User: The target is an Activator of Hsp90 ATPase 1 family protein from Micromonospora: MPALRLFEAFADETARAHWLPDVEVRVRTATAPRSFRADWAGGPTRIVVGIDAVGESKARVNVLHEKLTGAEQAAELKAYWRDRLAALKALLETDGDQR
The starting nanobody, numbered sequentially along its chain, is: QVQLVESGGALVQPGGSLRLSCAASGFISKIMAMRWYRQAPGKEREWVAAIMLSDGYTTYEDSVKGRFTISRDDARNTVYLQMNSLKPEDTAVYYCAALEIDIDPRSLQLNLEIHWGQGTQVTVSS

The two are predicted to dock like this:
């Protein structure tokens, strides 16, 4: 269940709007609950989201942001993703379930 | 690594009250929220109440607002669910859940783990 919960938070437009509202994410492929690939903000960059389930109790998600052009862009996106993952964390801590 | 033990479930009459307890032990320093869920026979487990451990903020499912109160005792690492004005539809196994979420900013990795207790039975019947 944790892996599916994380997958839905990224792959479902309605769930994603709660924590990642300001960017267009165009899904290219999705294999629930393990992986999700999308174009970012109309390109040229894109994301690969990988999810590892450990039994029924644990999951982890990582974000790989691809097609970056330089270290400054990479640093900005890393800070951006840290902030967005903190927002997702806060959502999941209080009431991010299927209410 | 984190252990949760629920207690306090019982058979009560409609209109009665119960207090459930959830004692947490083990490596609890990363637990960010505690939640109560319930599961009636033949139904999916549903969320009931939650408390943020950082500031004590509480939230409730609509059908229990005003009847149930979640609270905590930090000295004993225990959360409670005070259930008043109990109804037959409150009959369920009640589960305590501890939500552990961690972010590794170097790898852009969010780790989610839900720790469950074994459950305590609440039966509301005449």
């Amino acid at each position: 269940m944790p892996a599916l919960r994380l997958f839905e938070a990224f792959a479902d437009e309605t769930a994603r709007a709660h924590w990642l509202p300001d960017v267009e994410v165009r899904v290219r492929t999705a294999t629930a609950p393990r992986s999700f690939r999308a174009d970012w903000a109309g390109g040229p960059t894109r994301i690969v989201v990988g999810i590892d389930a450990v039994g029924e109790s644990k999951a982890r998600v990582n974000v790989l942001h691809e097609k970056l052009t330089g270290a400054e862009q990479a640093a900005e996106l890393k800070a951006y993703w840290r902030d967005r993952l903190a927002a997702l964390k806060a959502l999941l801590e209080t009431d991010g379930d299927q209410r | 690594q984190v252990q949760l033990v629920e207690s306090g479930g019982a058979l009560v009459q409609p209109g009665g009250s119960l207090r459930l307890s959830c004692a947490a032990s083990g490596f609890i320093s990363k637990i960010m929220a505690m939640r109560w869920y319930r599961q009636a026979p033949g139904k999916e487990r549903e969320w009931v109440a939650a408390i943020m451990l950082s500031d004590g903020y509480t939230t409730y499912e609509d059908s229990v607002k005003g009847r149930f109160t979640i609270s905590r005792d930090d000295a004993r690492n225990t959360v409670y669910l005070q259930m008043n004005s109990l109804k037959p539809e409150d009959t369920a196994v009640y589960y305590c859940a501890a939500l552990e979420i961690d972010i590794d900013p170097r790898s852009l990795q969010l780790n989610l783990e839900i720790h469950w207790g074994q459950g305590t039975q609440v039966t509301v019947s005449s």
Where do they meet?

Expert: The binder's CDR3 runs along a target strand, with L108, L110, L112 and I114 making backbone hydrogen bonds to target V63, V61, A59 and S57, while CDR3 side chains rest against the neighbouring helices. CDR1 and CDR2 cover a helix end at target L92, E93 and T94. None of these binders has been made or tested; structures and outcomes alike are computed. Each step is compared with the reference, the best design so far.

User: What would you expect R35Y to do to binding?

Expert: Probably weaken it greatly. In CDR1, R35 hydrogen-bonds to the backbone of target L92, and with tyrosine the model finds no reliable pose. A rigid ring presumably cannot place a donor where the flexible arginine does.

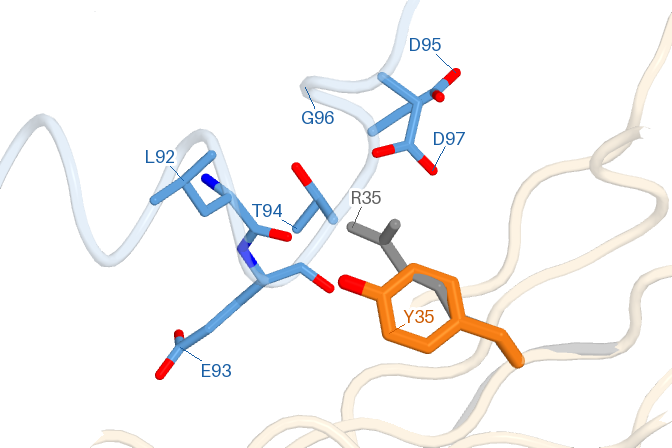
R35Y laid onto the reference pose near target L92 to D97, with the old side chain gray, the new one orange and the target blue. Only one of the repeated predictions is pictured each time, with dashes for its possible hydrogen bonds; the description keeps to bonds found in a majority of the models.

User: What is the expected effect of L110F?

Expert: It is expected to diminish binding sharply. Besides pairing with the strand, binder L110 nestles against target L85, L88 and K89. The variant cannot be placed with confidence, which suggests the space between strand and helix is too tight for phenylalanine.

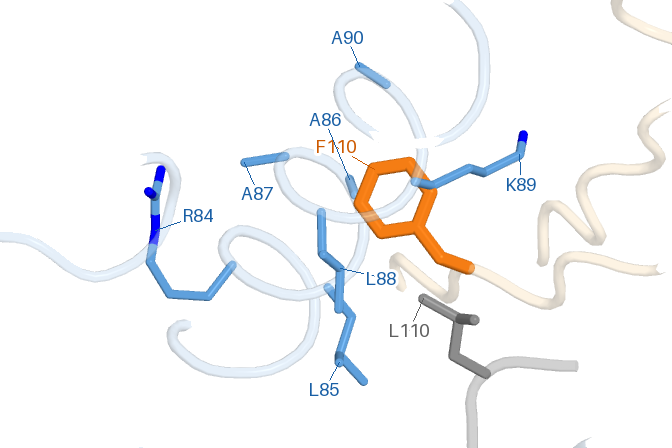
L110F laid onto the reference pose beside target L85, L88 and K89.

User: Would R35T make a stronger or weaker binder?

Expert: Much weaker, by prediction. No dependable pose emerges, and threonine is probably too short to reach the backbone of target L92. Since tyrosine also fails, arginine's reach and charge both may matter.

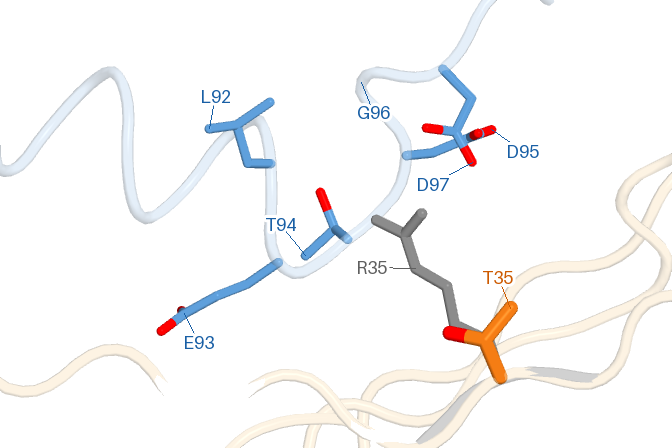
R35T laid onto the reference pose near target L92 to D97.

User: In the model, does L112W tighten or loosen the complex?

Expert: It loosens the modelled complex severely. Binder L112 lies against target P2 and L6, a nonpolar patch beside the strand. Tryptophan leaves the pose uncertain, perhaps because its bulk pushes CDR3 away from its backbone partners.

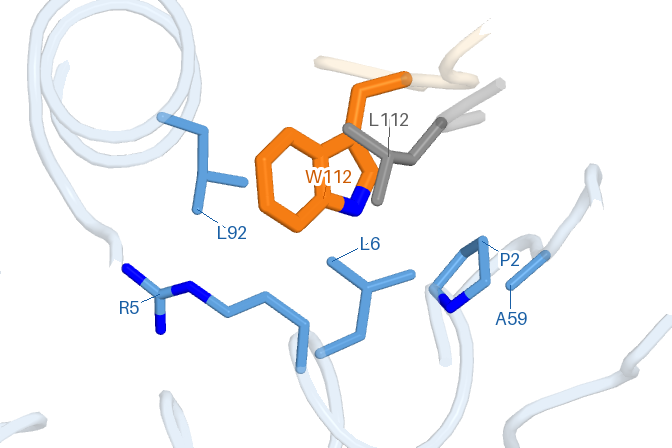
L112W laid onto the reference pose among target P2, L6, A59 and L92.

User: Is it true that I114S would leave binding unaffected?

Expert: No, predicted binding drops. Binder I114 bonds to target S57 through its backbone, and the serine variant has no trustworthy pose. Serine could make that same bond, so the loss may reflect its smaller nonpolar surface or lower preference for an extended chain.

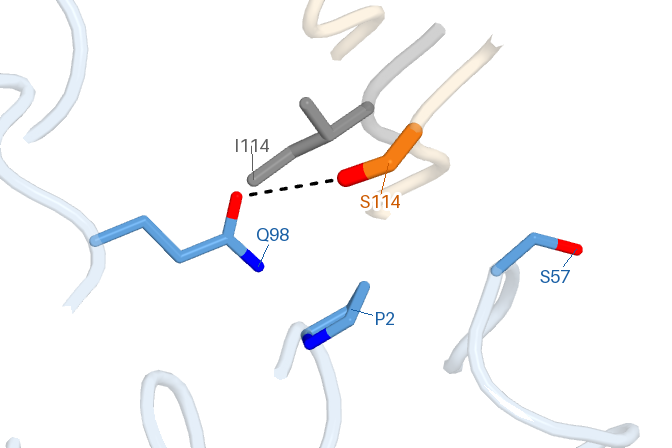
I114S beside target P2, S57 and Q98.

User: Should L112F go into an affinity-maturation round?

Expert: No; it is predicted to undermine binding badly. Leucine's fit against target P2 and L6 again gives way to an uncertain pose. With both aromatics failing, shape seems to matter beyond hydrophobicity. The starting design remains the reference.

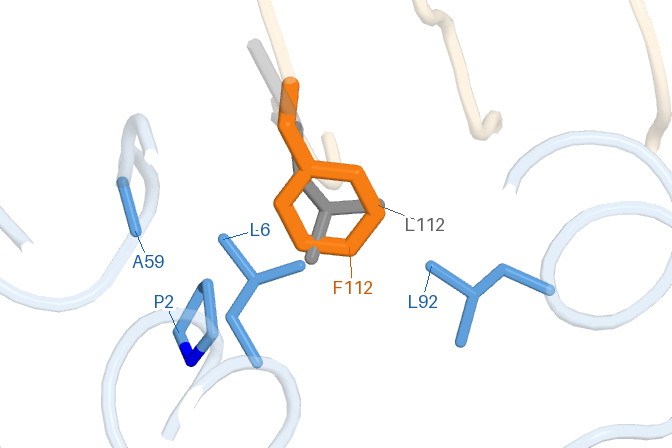
L112F laid onto the reference pose among target P2, L6, A59 and L92.

User: What would you expect from M32S?

Expert: Probably much stronger binding, and it becomes the reference. In CDR1, M32 leans on target K89 and E93; serine keeps touching E93 and adds a hydrogen bond to it. A small hydroxyl likely suits this charged surface better than a long nonpolar chain. The gain comes even though binder I101 loses contact with target E93, and binder R106 its backbone bond to target K78.

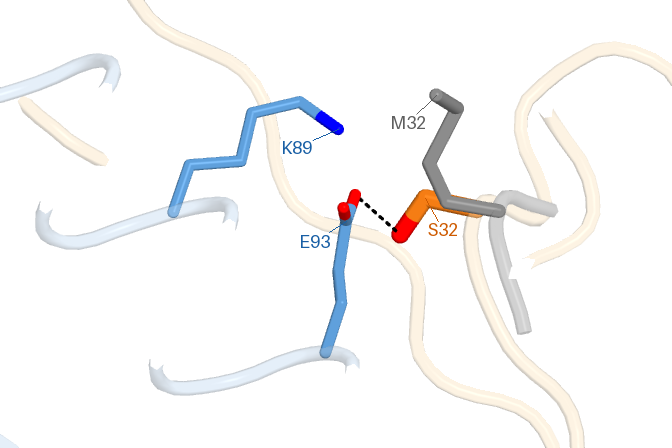
M32S beside target K89 and E93.

User: With S32 in place, what is the expected effect of M52R?

Expert: It is expected to enhance binding, and joins M32S in the reference. Both side chains at this CDR2 position rest on target E93 and T94. Arginine's charge may complement that glutamate, though no salt bridge between them is modelled. Elsewhere, binder E113 loses its salt bridge to target K58.

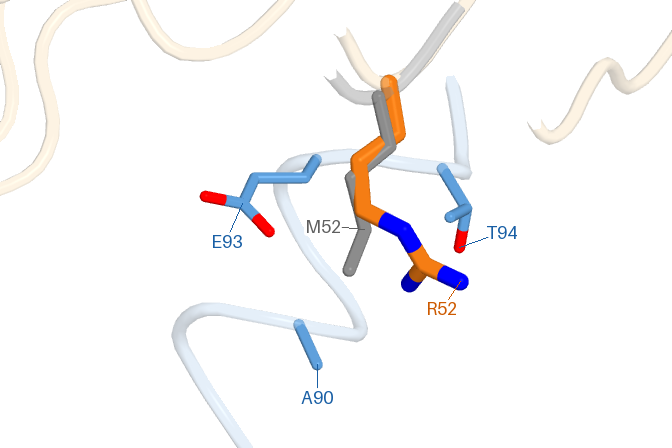
M52R beside target A90, E93 and T94.

User: Would you call R106Y stronger or weaker?

Expert: Neither; predicted binding is comparable, so the reference stays. Arginine and tyrosine at this CDR3 position only graze target K78, apparently leaving little to gain or lose.

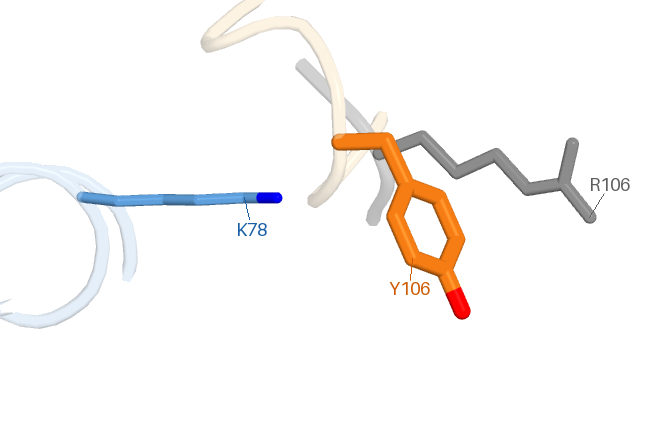
R106Y beside target K78.

User: Does P105Y tighten or loosen the complex?

Expert: Neither; modelled binding is about the same. In CDR3, P105 only brushes target K78 and R82, whereas tyrosine lies against R82 and bonds to it through the backbone. Binder R106 also regains its bond to target K78, and binder L108 meets target L85. These added contacts do not explain the flat result, and the change is not kept.

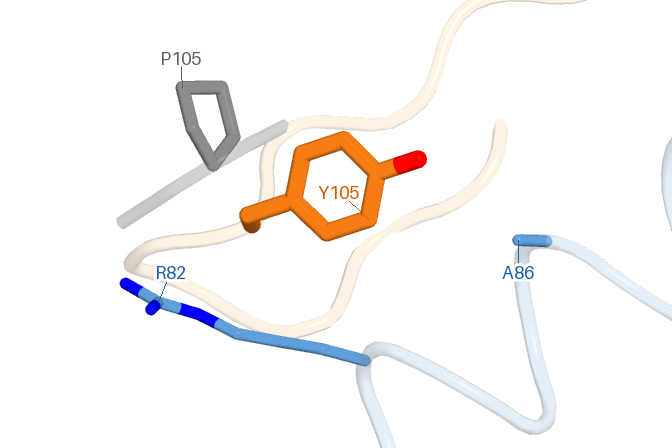
P105Y beside target R82 and A86.

User: Would E113Q leave binding unaffected?

Expert: Yes, essentially, in the prediction. Glutamine rests against target K58 just as binder E113 does. The reference already lacks the salt bridge, so the negative charge seems dispensable. E113 stays.

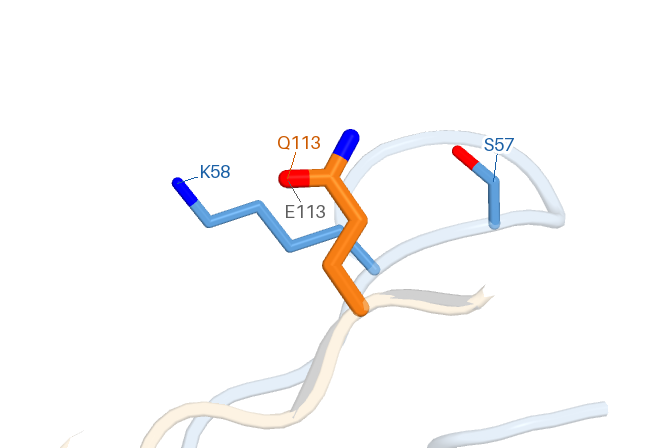
E113Q beside target S57 and K58.

User: Should N111Y go into a maturation round?

Expert: It is optional; computed binding is little altered, and the reference keeps N111. That CDR3 asparagine touches and hydrogen-bonds to target R60, while tyrosine only skims target K58, A59 and R60. Binder R106 recovers its backbone bond to target K78, which might offset the loss.

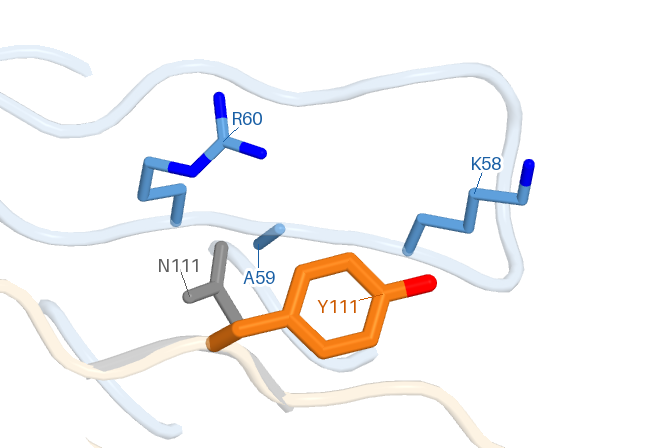
N111Y beside target K58, A59 and R60.

User: What would R52L do to binding, if anything?

Expert: Probably weaken it, so R52 stays. Leucine still covers target E93 and T94, but hydrogen bonds disappear from binder T59 to the target T94 backbone and from binder N111 to target R60. Arginine outranks both methionine and leucine, supporting the inference that positive charge helps here.

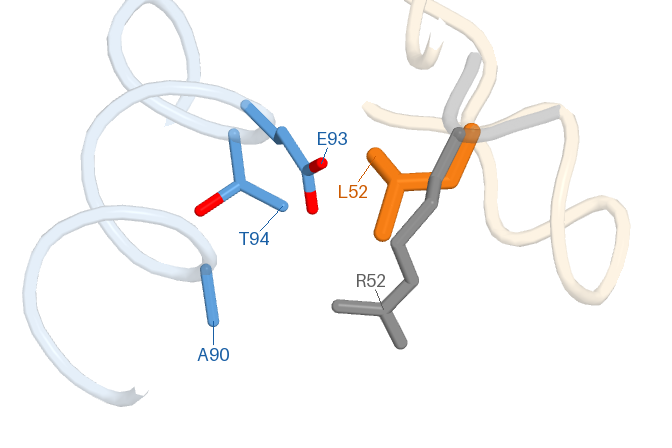
R52L beside target A90, E93 and T94.

User: In short, what effect is expected from P105G?

Expert: Essentially none is expected, and the reference holds. Like proline, glycine makes only glancing contact with target K78 and R82. The loop does not appear to depend on proline's rigidity.

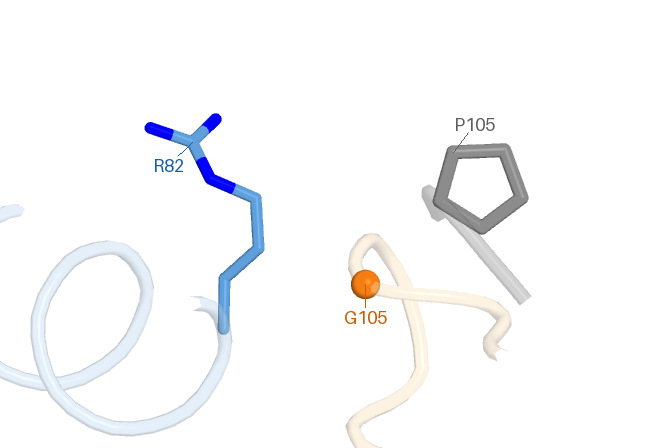
P105G beside target R82.

User: If P105E were made, would the binder be stronger or weaker?

Expert: Neither; it is predicted to be comparable, so proline stays. Glutamate might attract target K78 and R82, but it hardly reaches them, much like proline. Solvent exposure may blunt any attraction.

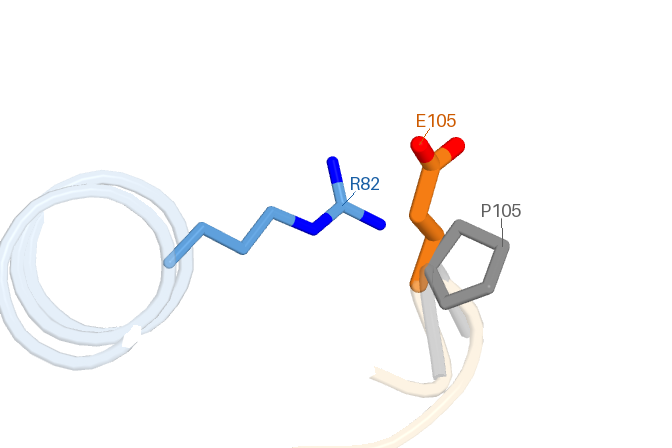
P105E beside target R82.

User: Does I114L tighten or loosen the modelled complex?

Expert: Neither; modelled binding is similar, and I114 stays. Leucine keeps the backbone bond to target S57 but loses the contact that isoleucine makes with target P2 in this reference. Given the earlier drop with serine, a sizeable nonpolar residue seems useful, though that particular contact does not explain why.

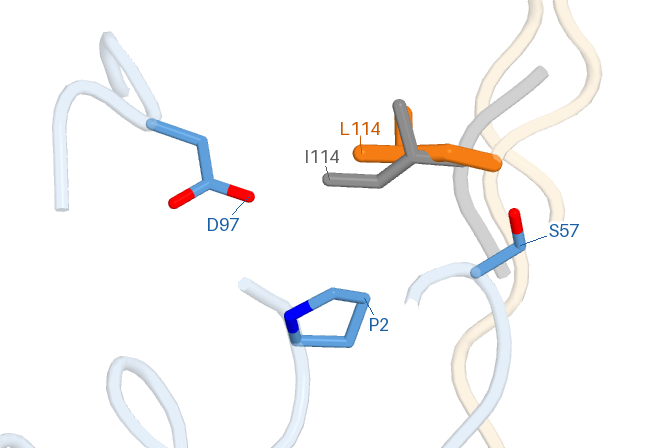
I114L beside target P2, S57 and D97.

User: Is it true that R106G would leave binding unaffected?

Expert: Yes, predicted binding is essentially level, and the change is not carried forward. Both residues scarcely meet target K78. Together with the tyrosine step, this suggests the side chain contributes little.

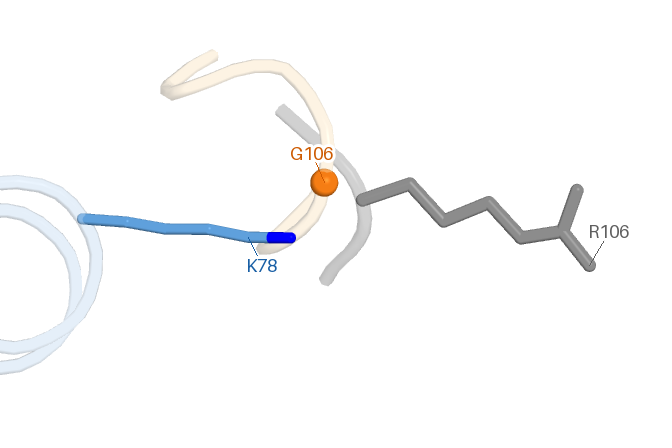
R106G beside target K78.

User: Which design is best overall?

Expert: The one carrying M32S and M52R, which has a confidently modelled interface and is predicted to bind far better than the start: QVQLVESGGALVQPGGSLRLSCAASGFISKISAMRWYRQAPGKEREWVAAIRLSDGYTTYEDSVKGRFTISRDDARNTVYLQMNSLKPEDTAVYYCAALEIDIDPRSLQLNLEIHWGQGTQVTVSS

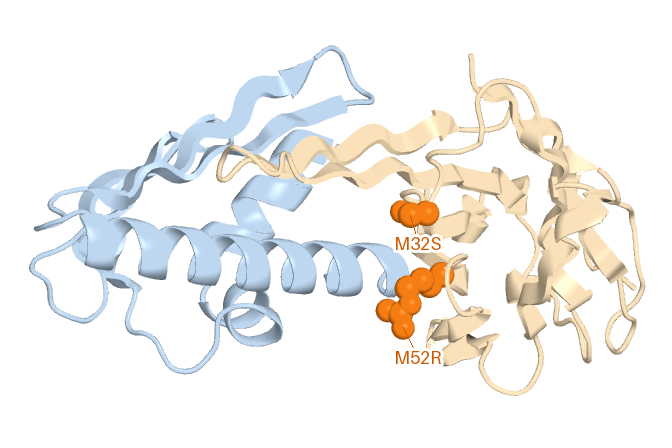
The whole final complex, with the target pale blue, the binder pale orange and the M32S and M52R side chains as orange spheres.

User: What does this target want from a binder?

Expert: The predictions favor an extended CDR3 that pairs its backbone with the target strand through positions 108, 110, 112 and 114. They favor leucine at 110, against target L88 and K89, leucine at 112, against target P2 and L6, and isoleucine or leucine at 114. Binder I101, I103 and L108 add nonpolar contact with the helix, though no step varies them.

Around the helix end, they favor polar partners: serine at 32 bonding to target E93, arginine at 35 reaching the backbone of target L92 and D95, and arginine at 52 over target E93 and T94. Binder positions 105, 106, 111 and 113 tolerate the changes tried without benefiting. The predictions argue against aromatics at 110 or 112, tyrosine or threonine at 35, serine at 114, methionine at 32, and methionine or leucine at 52.